The target was the bacterial ATP synthase epsilon chain, a small subunit of the enzyme's central stalk. The site lay mostly on its β-strands and neighbouring loops, a surface mixing hydrophobic, polar and charged side chains.

Target sequence: MKKTLYLNVVDTHHEIFHGEITEVTVSGEMGGFTVFLGHAPLLSSLKPGEMHYSTISGEQESLFVSGGIVEVQPNLVTVLADTIIRTEELDAEAAKASMDHAKEKLKTAIVGSKAYEEMQREMEIMKALINLSKTTNRLRIRRY

The starting design, a 63-residue minibinder: MIEKFKKFLKEIEDRGYIEILSIEELSDDELKVTYRTRFNGKDKVNTQTFDLSEPGFVFPIYQ

Here is the predicted structure of the unmutated complex.
Amino acid sequence: MKKTLYLNVVDTHHEIFHGEITEVTVSGEMGGFTVFLGHAPLLSSLKPGEMHYSTISGEQESLFVSGGIVEVQPNLVTVLADTIIRTEELDAEAAKASMDHAKEKLKTAIVGSKAYEEMQREMEIMKALINLSKTTNRLRIRRY
Amino acid sequence: MIEKFKKFLKEIEDRGYIEILSIEELSDDELKVTYRTRFNGKDKVNTQTFDLSEPGFVFPIYQ
Repeated sequence: MKKTLYLNVVDTHHEIFHGEITEVTVSGEMGGFTVFLGHAPLLSSLKPGEMHYSTISGEQESLFVSGGIVEVQPNLVTVLADTIIRTEELDAEAAKASMDHAKEKLKTAIVGSKAYEEMQREMEIMKALINLSKTTNRLRIRRY
Repeated sequence: MIEKFKKFLKEIEDRGYIEILSIEELSDDELKVTYRTRFNGKDKVNTQTFDLSEPGFVFPIYQ
């Protein structure tokens, strides 16, 4: 019997995707890595960044993931994400506004407090979102 | 290698992604972990053995 790789993508409230895939690539804390069928067990946190997968039918999807974990089993990958946004729906201007807001709050936050750490995390998320938005636009639109 | 992986497990537990229920060191490079993930109000308990000597095993090694 031929074994296949199954992917579950969930956020805190919903199942975003489940189905058979050929590979999934995520932004781990150590950098991007790709999971294929038969990958050894792995548990890793996710950095804010792109997630990409190909279904067995050949359809490709790209998502922005704000954070979470990836759980790898030999035939199953589960992505437990904080927030997921389709890459074509990214809004770099809104992200810049949010990042500037977080910068202002950091000026008054006590270093080491939960509020300080949360604002730093928000800035990291917004920076990654802005960067992915620029890359996605270049790939779609750039001609030369 | 085990100590770095345990530190990573503690970090993701502190951030609320998982709850570590038990850790059993099977060897210098092999760790059996039982942990809970909570999603959409449901808990799932998983037990996996991680071989940290495996080529291609990747986890955060940072401060």

Every effect reported here rests on how a structure prediction model rated the interface, so structures and outcomes alike were computed rather than measured. In each round, a script mutated the working design, meaning the best binder so far.

## Round 1: N46L

N46L replaced an amide with a hydrophobic side chain in the binder's third strand. The starting design had no reliable placement on the target, so none of its residues had assignable contacts. The predicted affinity with N46L trailed that of the working design. The variant could not be placed either, leaving the drop unexplained.

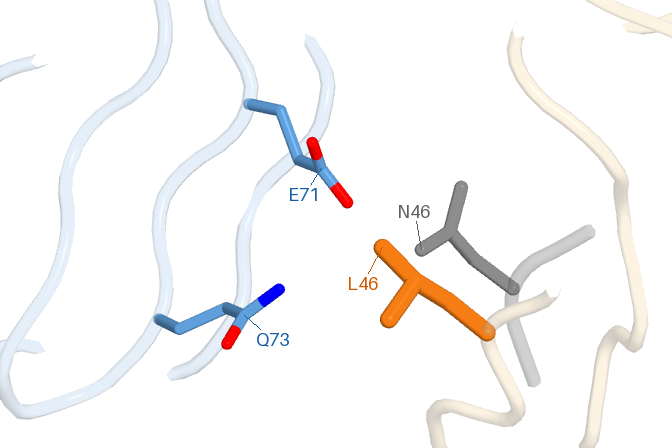
N46L near target Glu71 and Gln73, with the old side chain gray, the new one orange and target residues blue. These views use one predicted model apiece and draw its polar contacts as dashes; some don't hold up in repeat predictions, and the text doesn't count them.

## Round 2: L9G, R15E and Y17D

L9G and R15E altered the binder's first helix, and Y17D the following loop. Had the binder taken on all three, the expected result would have been a loss of binding. No dependable pose emerged. Glycine tends to destabilize helices, but its effect could not be separated from the added negative charge.

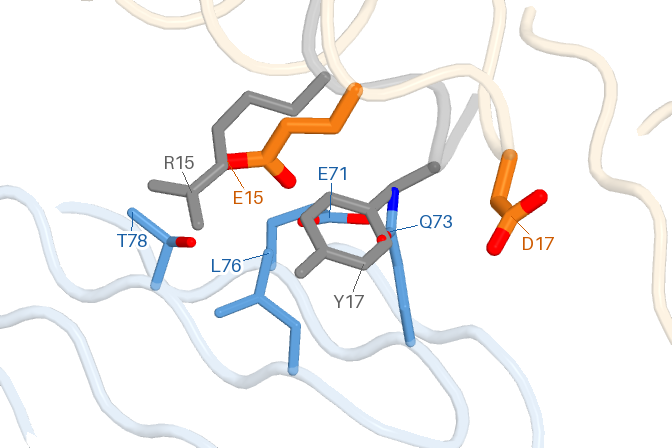
Y17D and R15E near target Glu71, Gln73, Leu76 and Thr78, with the old binder laid onto the new pose.

## Round 3: L9Q, I12V and N40F

L9Q and I12V made the binder's first helix less hydrophobic, while N40F put an aromatic ring in a loop. With these mutations, predicted binding went down. The placement remained uncertain, so contacts offered no explanation.

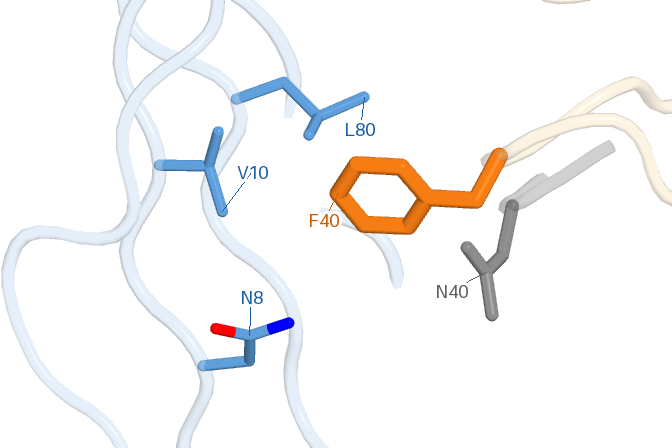
N40F near target Asn8, Val10 and Leu80, with the old binder laid onto the new pose.

## Round 4: I18V and Q48W

I18V shortened a binder loop residue, and Q48W enlarged one in the third strand. When both were introduced, modelled binding stayed about the same. Val18 grazed target Ile69, and Trp48 rested against target Pro41 and Gln73. Plausible contacts did not amount to an advantage, and neither mutation was kept.

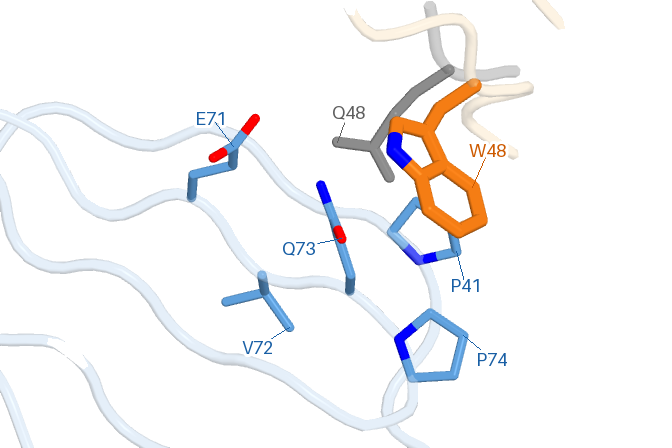
Q48W near target Pro41, Glu71, Val72, Gln73 and Pro74.

## Round 5: L9A and F50Q

L9A and F50Q removed hydrophobic bulk from the binder's first helix and third strand. The computed affinity fell short of the working design's. Such changes might loosen a small protein's core or its interface, but there was no trustworthy pose to judge from.

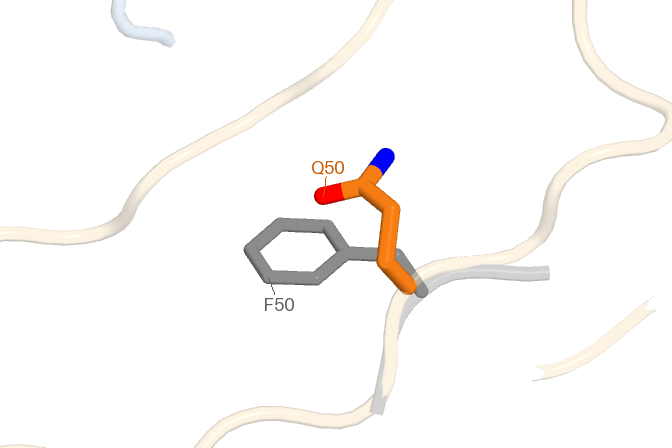
F50Q, with the old binder laid onto the new pose and no target residue close enough to draw.

## Round 6: Y35E and N40L

Y35E put an acid in the binder's second strand, and N40L made a loop residue hydrophobic. Adopting the pair was predicted to bring essentially no change in binding. Leu40 lay against target His14 and Glu15, while Glu35 sat near the similarly charged target Glu71. Repulsion may have offset the packing, and the starting design stayed in place.

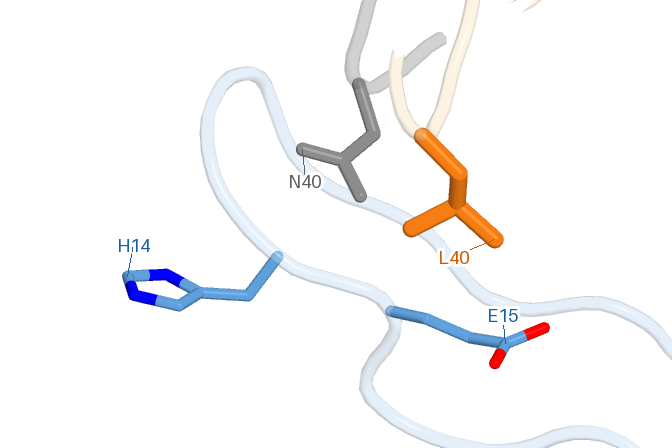
N40L near target His14 and Glu15, with the old binder laid onto the new pose.

## Round 7: Q48R and I61V

Q48R added a positive charge to the binder's third strand, and I61V trimmed a side chain in its second helix. Making both sent predicted binding down. Without a settled pose, the cause stayed unclear.

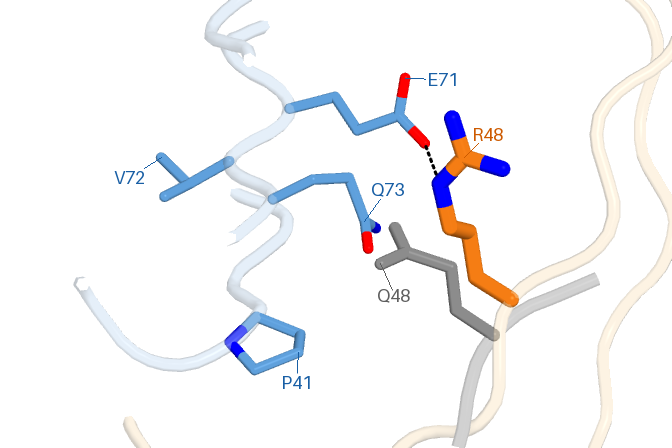
Q48R near target Pro41, Glu71, Val72 and Gln73.

## Round 8: Q48L, I61M and Q63N

Q48L and I61M changed the same two positions, and Q63N shortened the binder's last residue. Once these were introduced, modelled binding improved, and the variant became the working design.

The binder now had a definite pose. Leu48 packed against target Gln73, Met61 brushed target Met30, and Asn63 found no consistent partner. Leucine's nonpolar surface and methionine's flexibility may have helped seat the binder, although no mutation was tested alone.

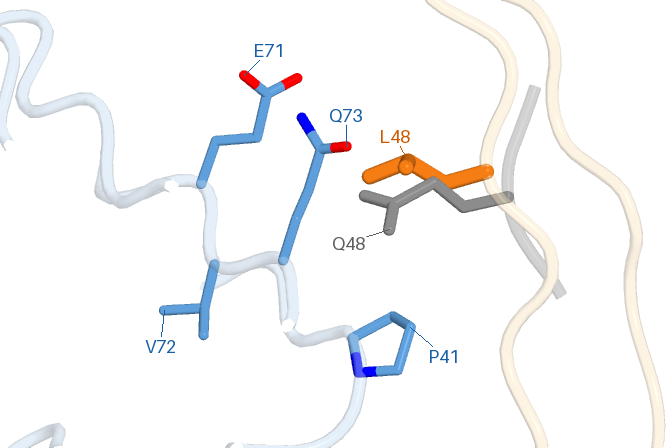
Q48L near target Pro41, Glu71, Val72 and Gln73.

## Round 9: F8Y

F8Y added a hydroxyl to binder Phe8, a first-helix residue lying against target Leu43, Ser44 and Ser45. The predicted affinity roughly equalled that of the working design, so Phe8 stayed.

Tyr8 hydrogen-bonded to target Ser44 and the backbone of Ser45. Binder Arg15 also bonded to target Ser45, but binder Phe57 lost its packing on target Leu42. New hydrogen bonds replace bonds to water, which may be why they brought no net gain.

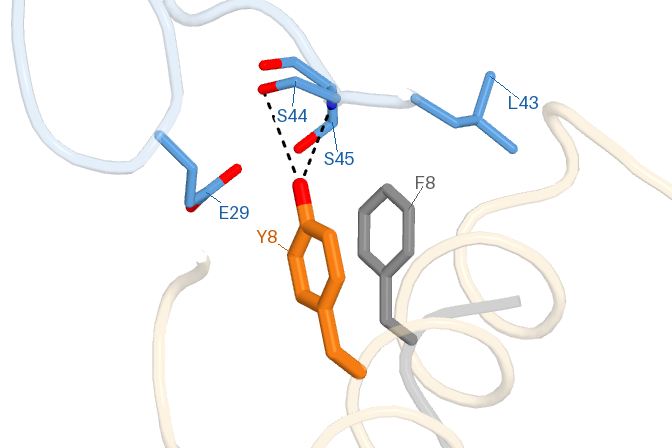
F8Y near target Glu29, Leu43, Ser44 and Ser45.

## Round 10: P60A and M61I

P60A and M61I altered the binder's second helix, where Pro60 lightly touched target Glu29 and Met30, and Met61 grazed that same methionine. Had the binder adopted both, the predicted result would have been weaker binding. The pose became uncertain. Branched isoleucine may have fitted less readily than methionine, but the pair did not isolate that effect.

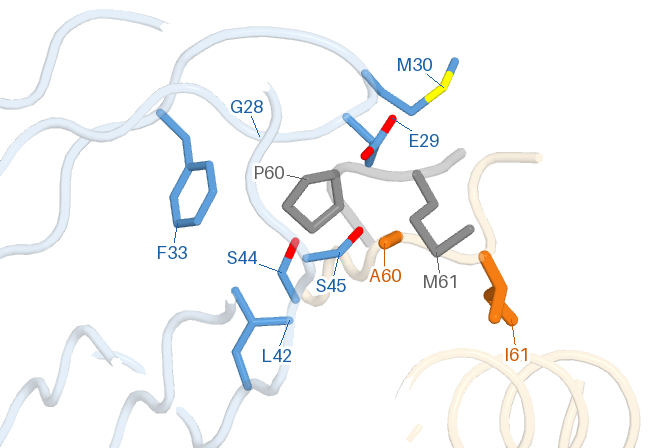
P60A and M61I laid onto the earlier pose, near target Gly28, Glu29, Met30, Phe33, Leu42, Ser44 and Ser45.

## Round 11: R15Y, M61L and N63M

Before the mutations R15Y, M61L and N63M, binder Arg15 skimmed target Glu29 and Ser45, binder Met61 brushed target Met30, and binder Asn63 had no steady contact. With all three made, computed binding went down sharply. The variant had no reliable placement, and those light contacts hardly explained so large a loss.

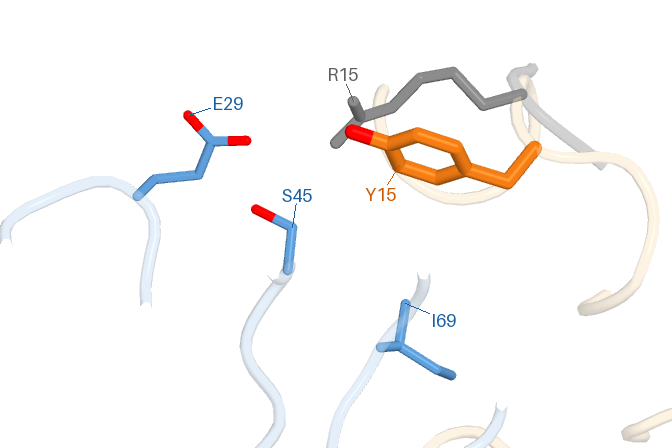
R15Y laid onto the earlier pose, near target Glu29, Ser45 and Ile69.

## Round 12: L9P and Y62L

L9P and Y62L changed one residue in each binder helix. Leu9 had just reached target Leu43, while Tyr62 had no lasting target contact. When the pair was introduced, predicted binding weakened greatly, and no clear pose remained. Proline lacks the backbone hydrogen that a helix uses for bonding, so damage to the first helix was a plausible cause.

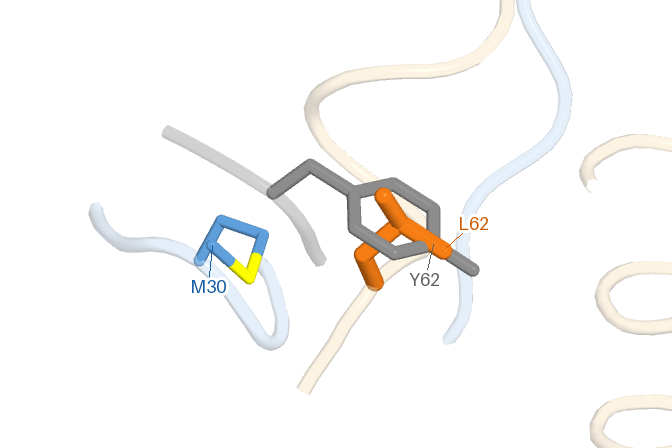
Y62L near target Met30.

## Round 13: F39Q and P60A

F39Q replaced binder Phe39, which packed against target Leu80 from the second strand. P60A again replaced the proline that skimmed target Glu29 and Met30. The predicted affinity far exceeded that of the working design, and both mutations were carried forward.

Gln39 now lay against target Val10, and Ala60 against target Leu42. Binder Arg38 met target Thr12, and binder Asn40 gained packing on target His14 and a backbone-to-backbone hydrogen bond with target Asp11. Binder Ile12 lost contact with target Leu43.

Removing the ring may have let the adjoining loop pair with the target's backbone, while alanine may have settled the second helix. Neither could take sole credit, but P60A was evidently tolerable here, which cast more suspicion on M61I in round 10.

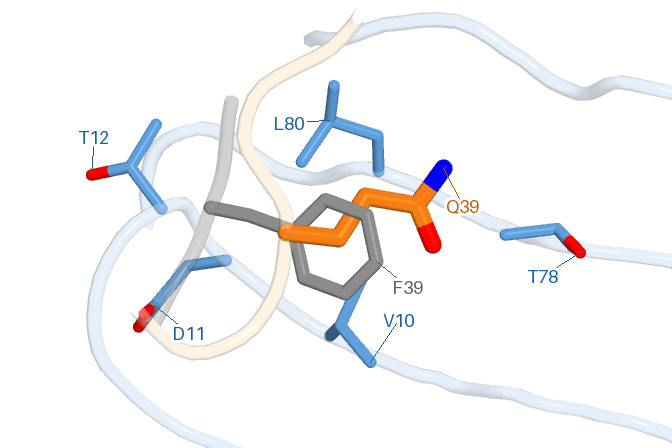
F39Q near target Val10, Asp11, Thr12, Thr78 and Leu80.

## Round 14: Q39N and F57L

Q39N shortened the binder side chain resting on target Val10, and F57L removed a second-helix ring resting on target Leu42. Taking on both was predicted to cause a large loss of binding. The binder could no longer be placed reliably, perhaps because the smaller side chains fell short of their partners.

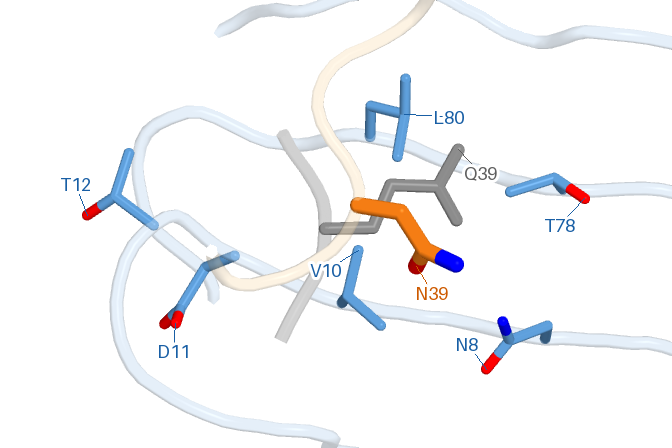
Q39N near target Asn8, Val10, Asp11, Thr12, Thr78 and Leu80.

## Round 15: F8L, Q39K and F57M

F8L removed the binder ring lying on target Leu43 and Ser44, while Q39K and F57M changed the residues touching target Val10 and Leu42. With these made, modelled binding dropped steeply, and the pose was again unresolved. Flexible or branched chains may have substituted poorly for flat rings, or lysine's charge may have been unwelcome beside valine.

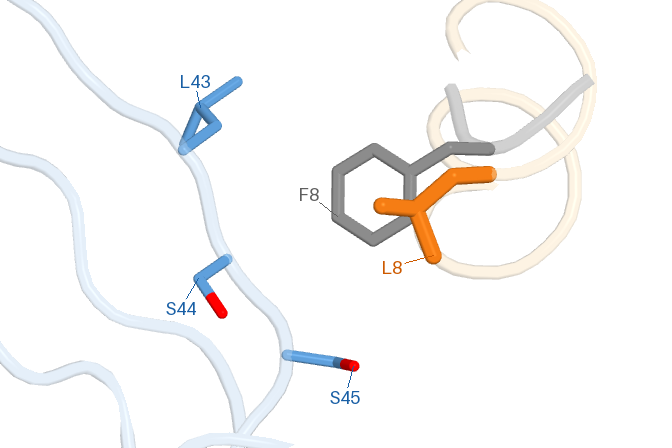
F8L laid onto the earlier pose, near target Leu43, Ser44 and Ser45.

## Round 16: N40K and F50M

N40K and F50M changed two well-connected binder residues. Asn40 paired its backbone with target Asp11 and Thr12, packed against target His14 and Glu15, and hydrogen-bonded to the latter's backbone. Phe50 covered target Pro41, Leu42 and Leu43. When both mutations were introduced, computed binding weakened greatly.

Lys40 kept the backbone pairing and formed a salt bridge with target Glu15, but Met50 reached only target Leu42. Binder Ile12 and Leu48 picked up some of the vacated surface, while Ile12 left target Ile69, and binder Tyr35 and Asn46 lost contacts with target Glu71. The salt bridge apparently could not make up for the missing ring and these rearrangements.

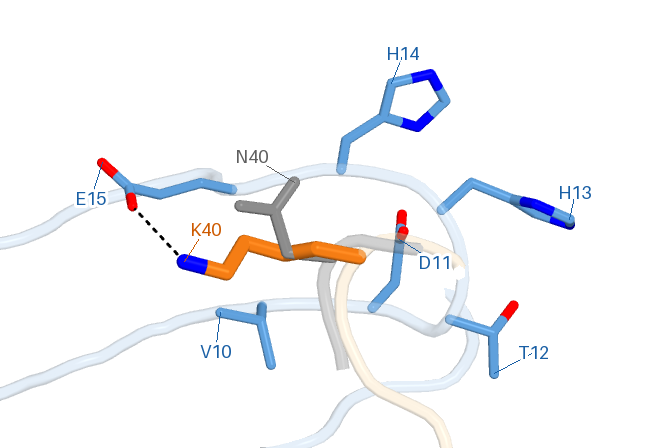
N40K near target Val10, Asp11, Thr12, His13, His14 and Glu15.

## Round 17: E54D

E54D shortened an acidic binder loop residue that lay against target Ala40. The affinity predicted with E54D exceeded that of the working design, and the mutation was kept.

Asp54 still touched target Ala40. The gains appeared elsewhere, with binder Phe8, Gln39 and Ala60 reaching target Ser45, Leu80 and Phe33, respectively. Since the charge was unchanged, the shorter side chain probably allowed a closer overall fit.

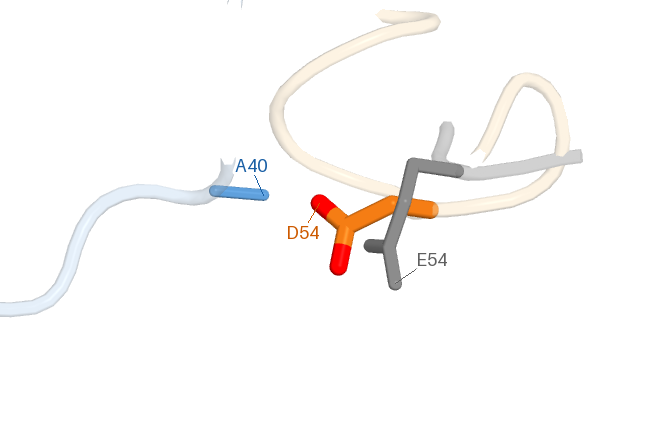
E54D near target Ala40.

## Round 18: F5Y and N46R

F5Y added a hydroxyl to binder Phe5, which grazed target Leu43 from the first helix. N46R replaced the asparagine hydrogen-bonded to target Glu71. Adopting both was predicted to improve binding, and they joined the working design.

Tyr5 hydrogen-bonded to the backbone of target Leu43, and Arg46 packed against target Glu71 in a salt bridge. Binder Phe8 shifted from target Leu43 and Ser45 to target Glu29 and Met30, binder Leu9 settled on target Leu43, and binder Ile12 left target Ile69. Either new polar interaction could have contributed, as could the repacking.

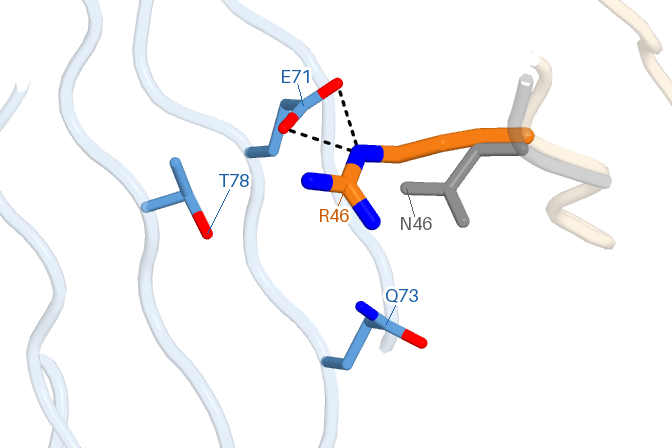
N46R near target Glu71, Gln73 and Thr78.

## The final design and the target's preferences

The best design overall came from round 18: MIEKYKKFLKEIEDRGYIEILSIEELSDDELKVTYRTRQNGKDKVRTLTFDLSDPGFVFAMYN

It carried F5Y, F39Q, N46R, Q48L, E54D, P60A, I61M and Q63N. Its interface was confidently modelled, and its predicted binding was far better than the starting design's.

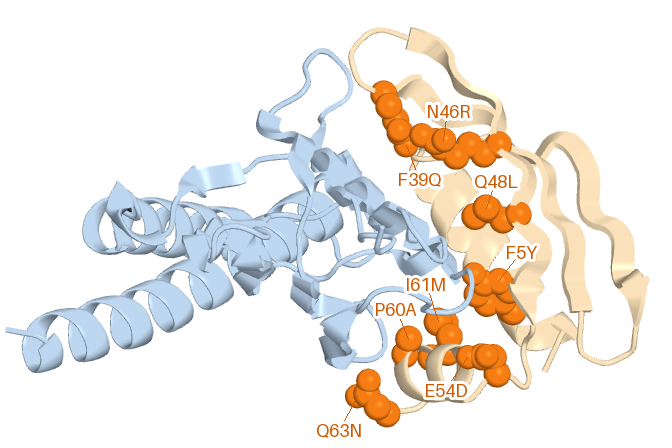
The whole final complex, with the target pale blue, the binder pale orange and side chains that differ from the start as orange spheres.

The predictions favored hydrophobic cover over target Pro41, Leu42 and Leu43 and nearby Met30 and Phe33. The binder supplied it with aromatic rings at 8, 50, 57 and 59, leucine at 9, a small alanine at 60 and a flexible methionine at 61. Binder Leu48 extended the packing to target Gln73, and aspartate at binder position 54 suited the spot beside target Ala40 better than glutamate.

Around that patch, they favored matched polar groups. Target Glu71 took a salt bridge from binder Arg46 and hydrogen bonds from binder Tyr35 and Gln39. Binder Asn40 and Gly41 paired with the backbone of target Asp11 and Thr12. Binder Tyr5 bonded to the backbone of target Leu43, and binder Tyr17 to target Gly68 and Asp82.

The predictions disfavored variants that removed the binder's rings at 50 or 57, replaced Leu9 or Met61, or put asparagine or lysine at 39. Those mutations always came with others, so each warning remained tentative. Extra hydrogen bonds or salt bridges brought no predicted gain when aromatic packing around target Leu42 was lost along the way.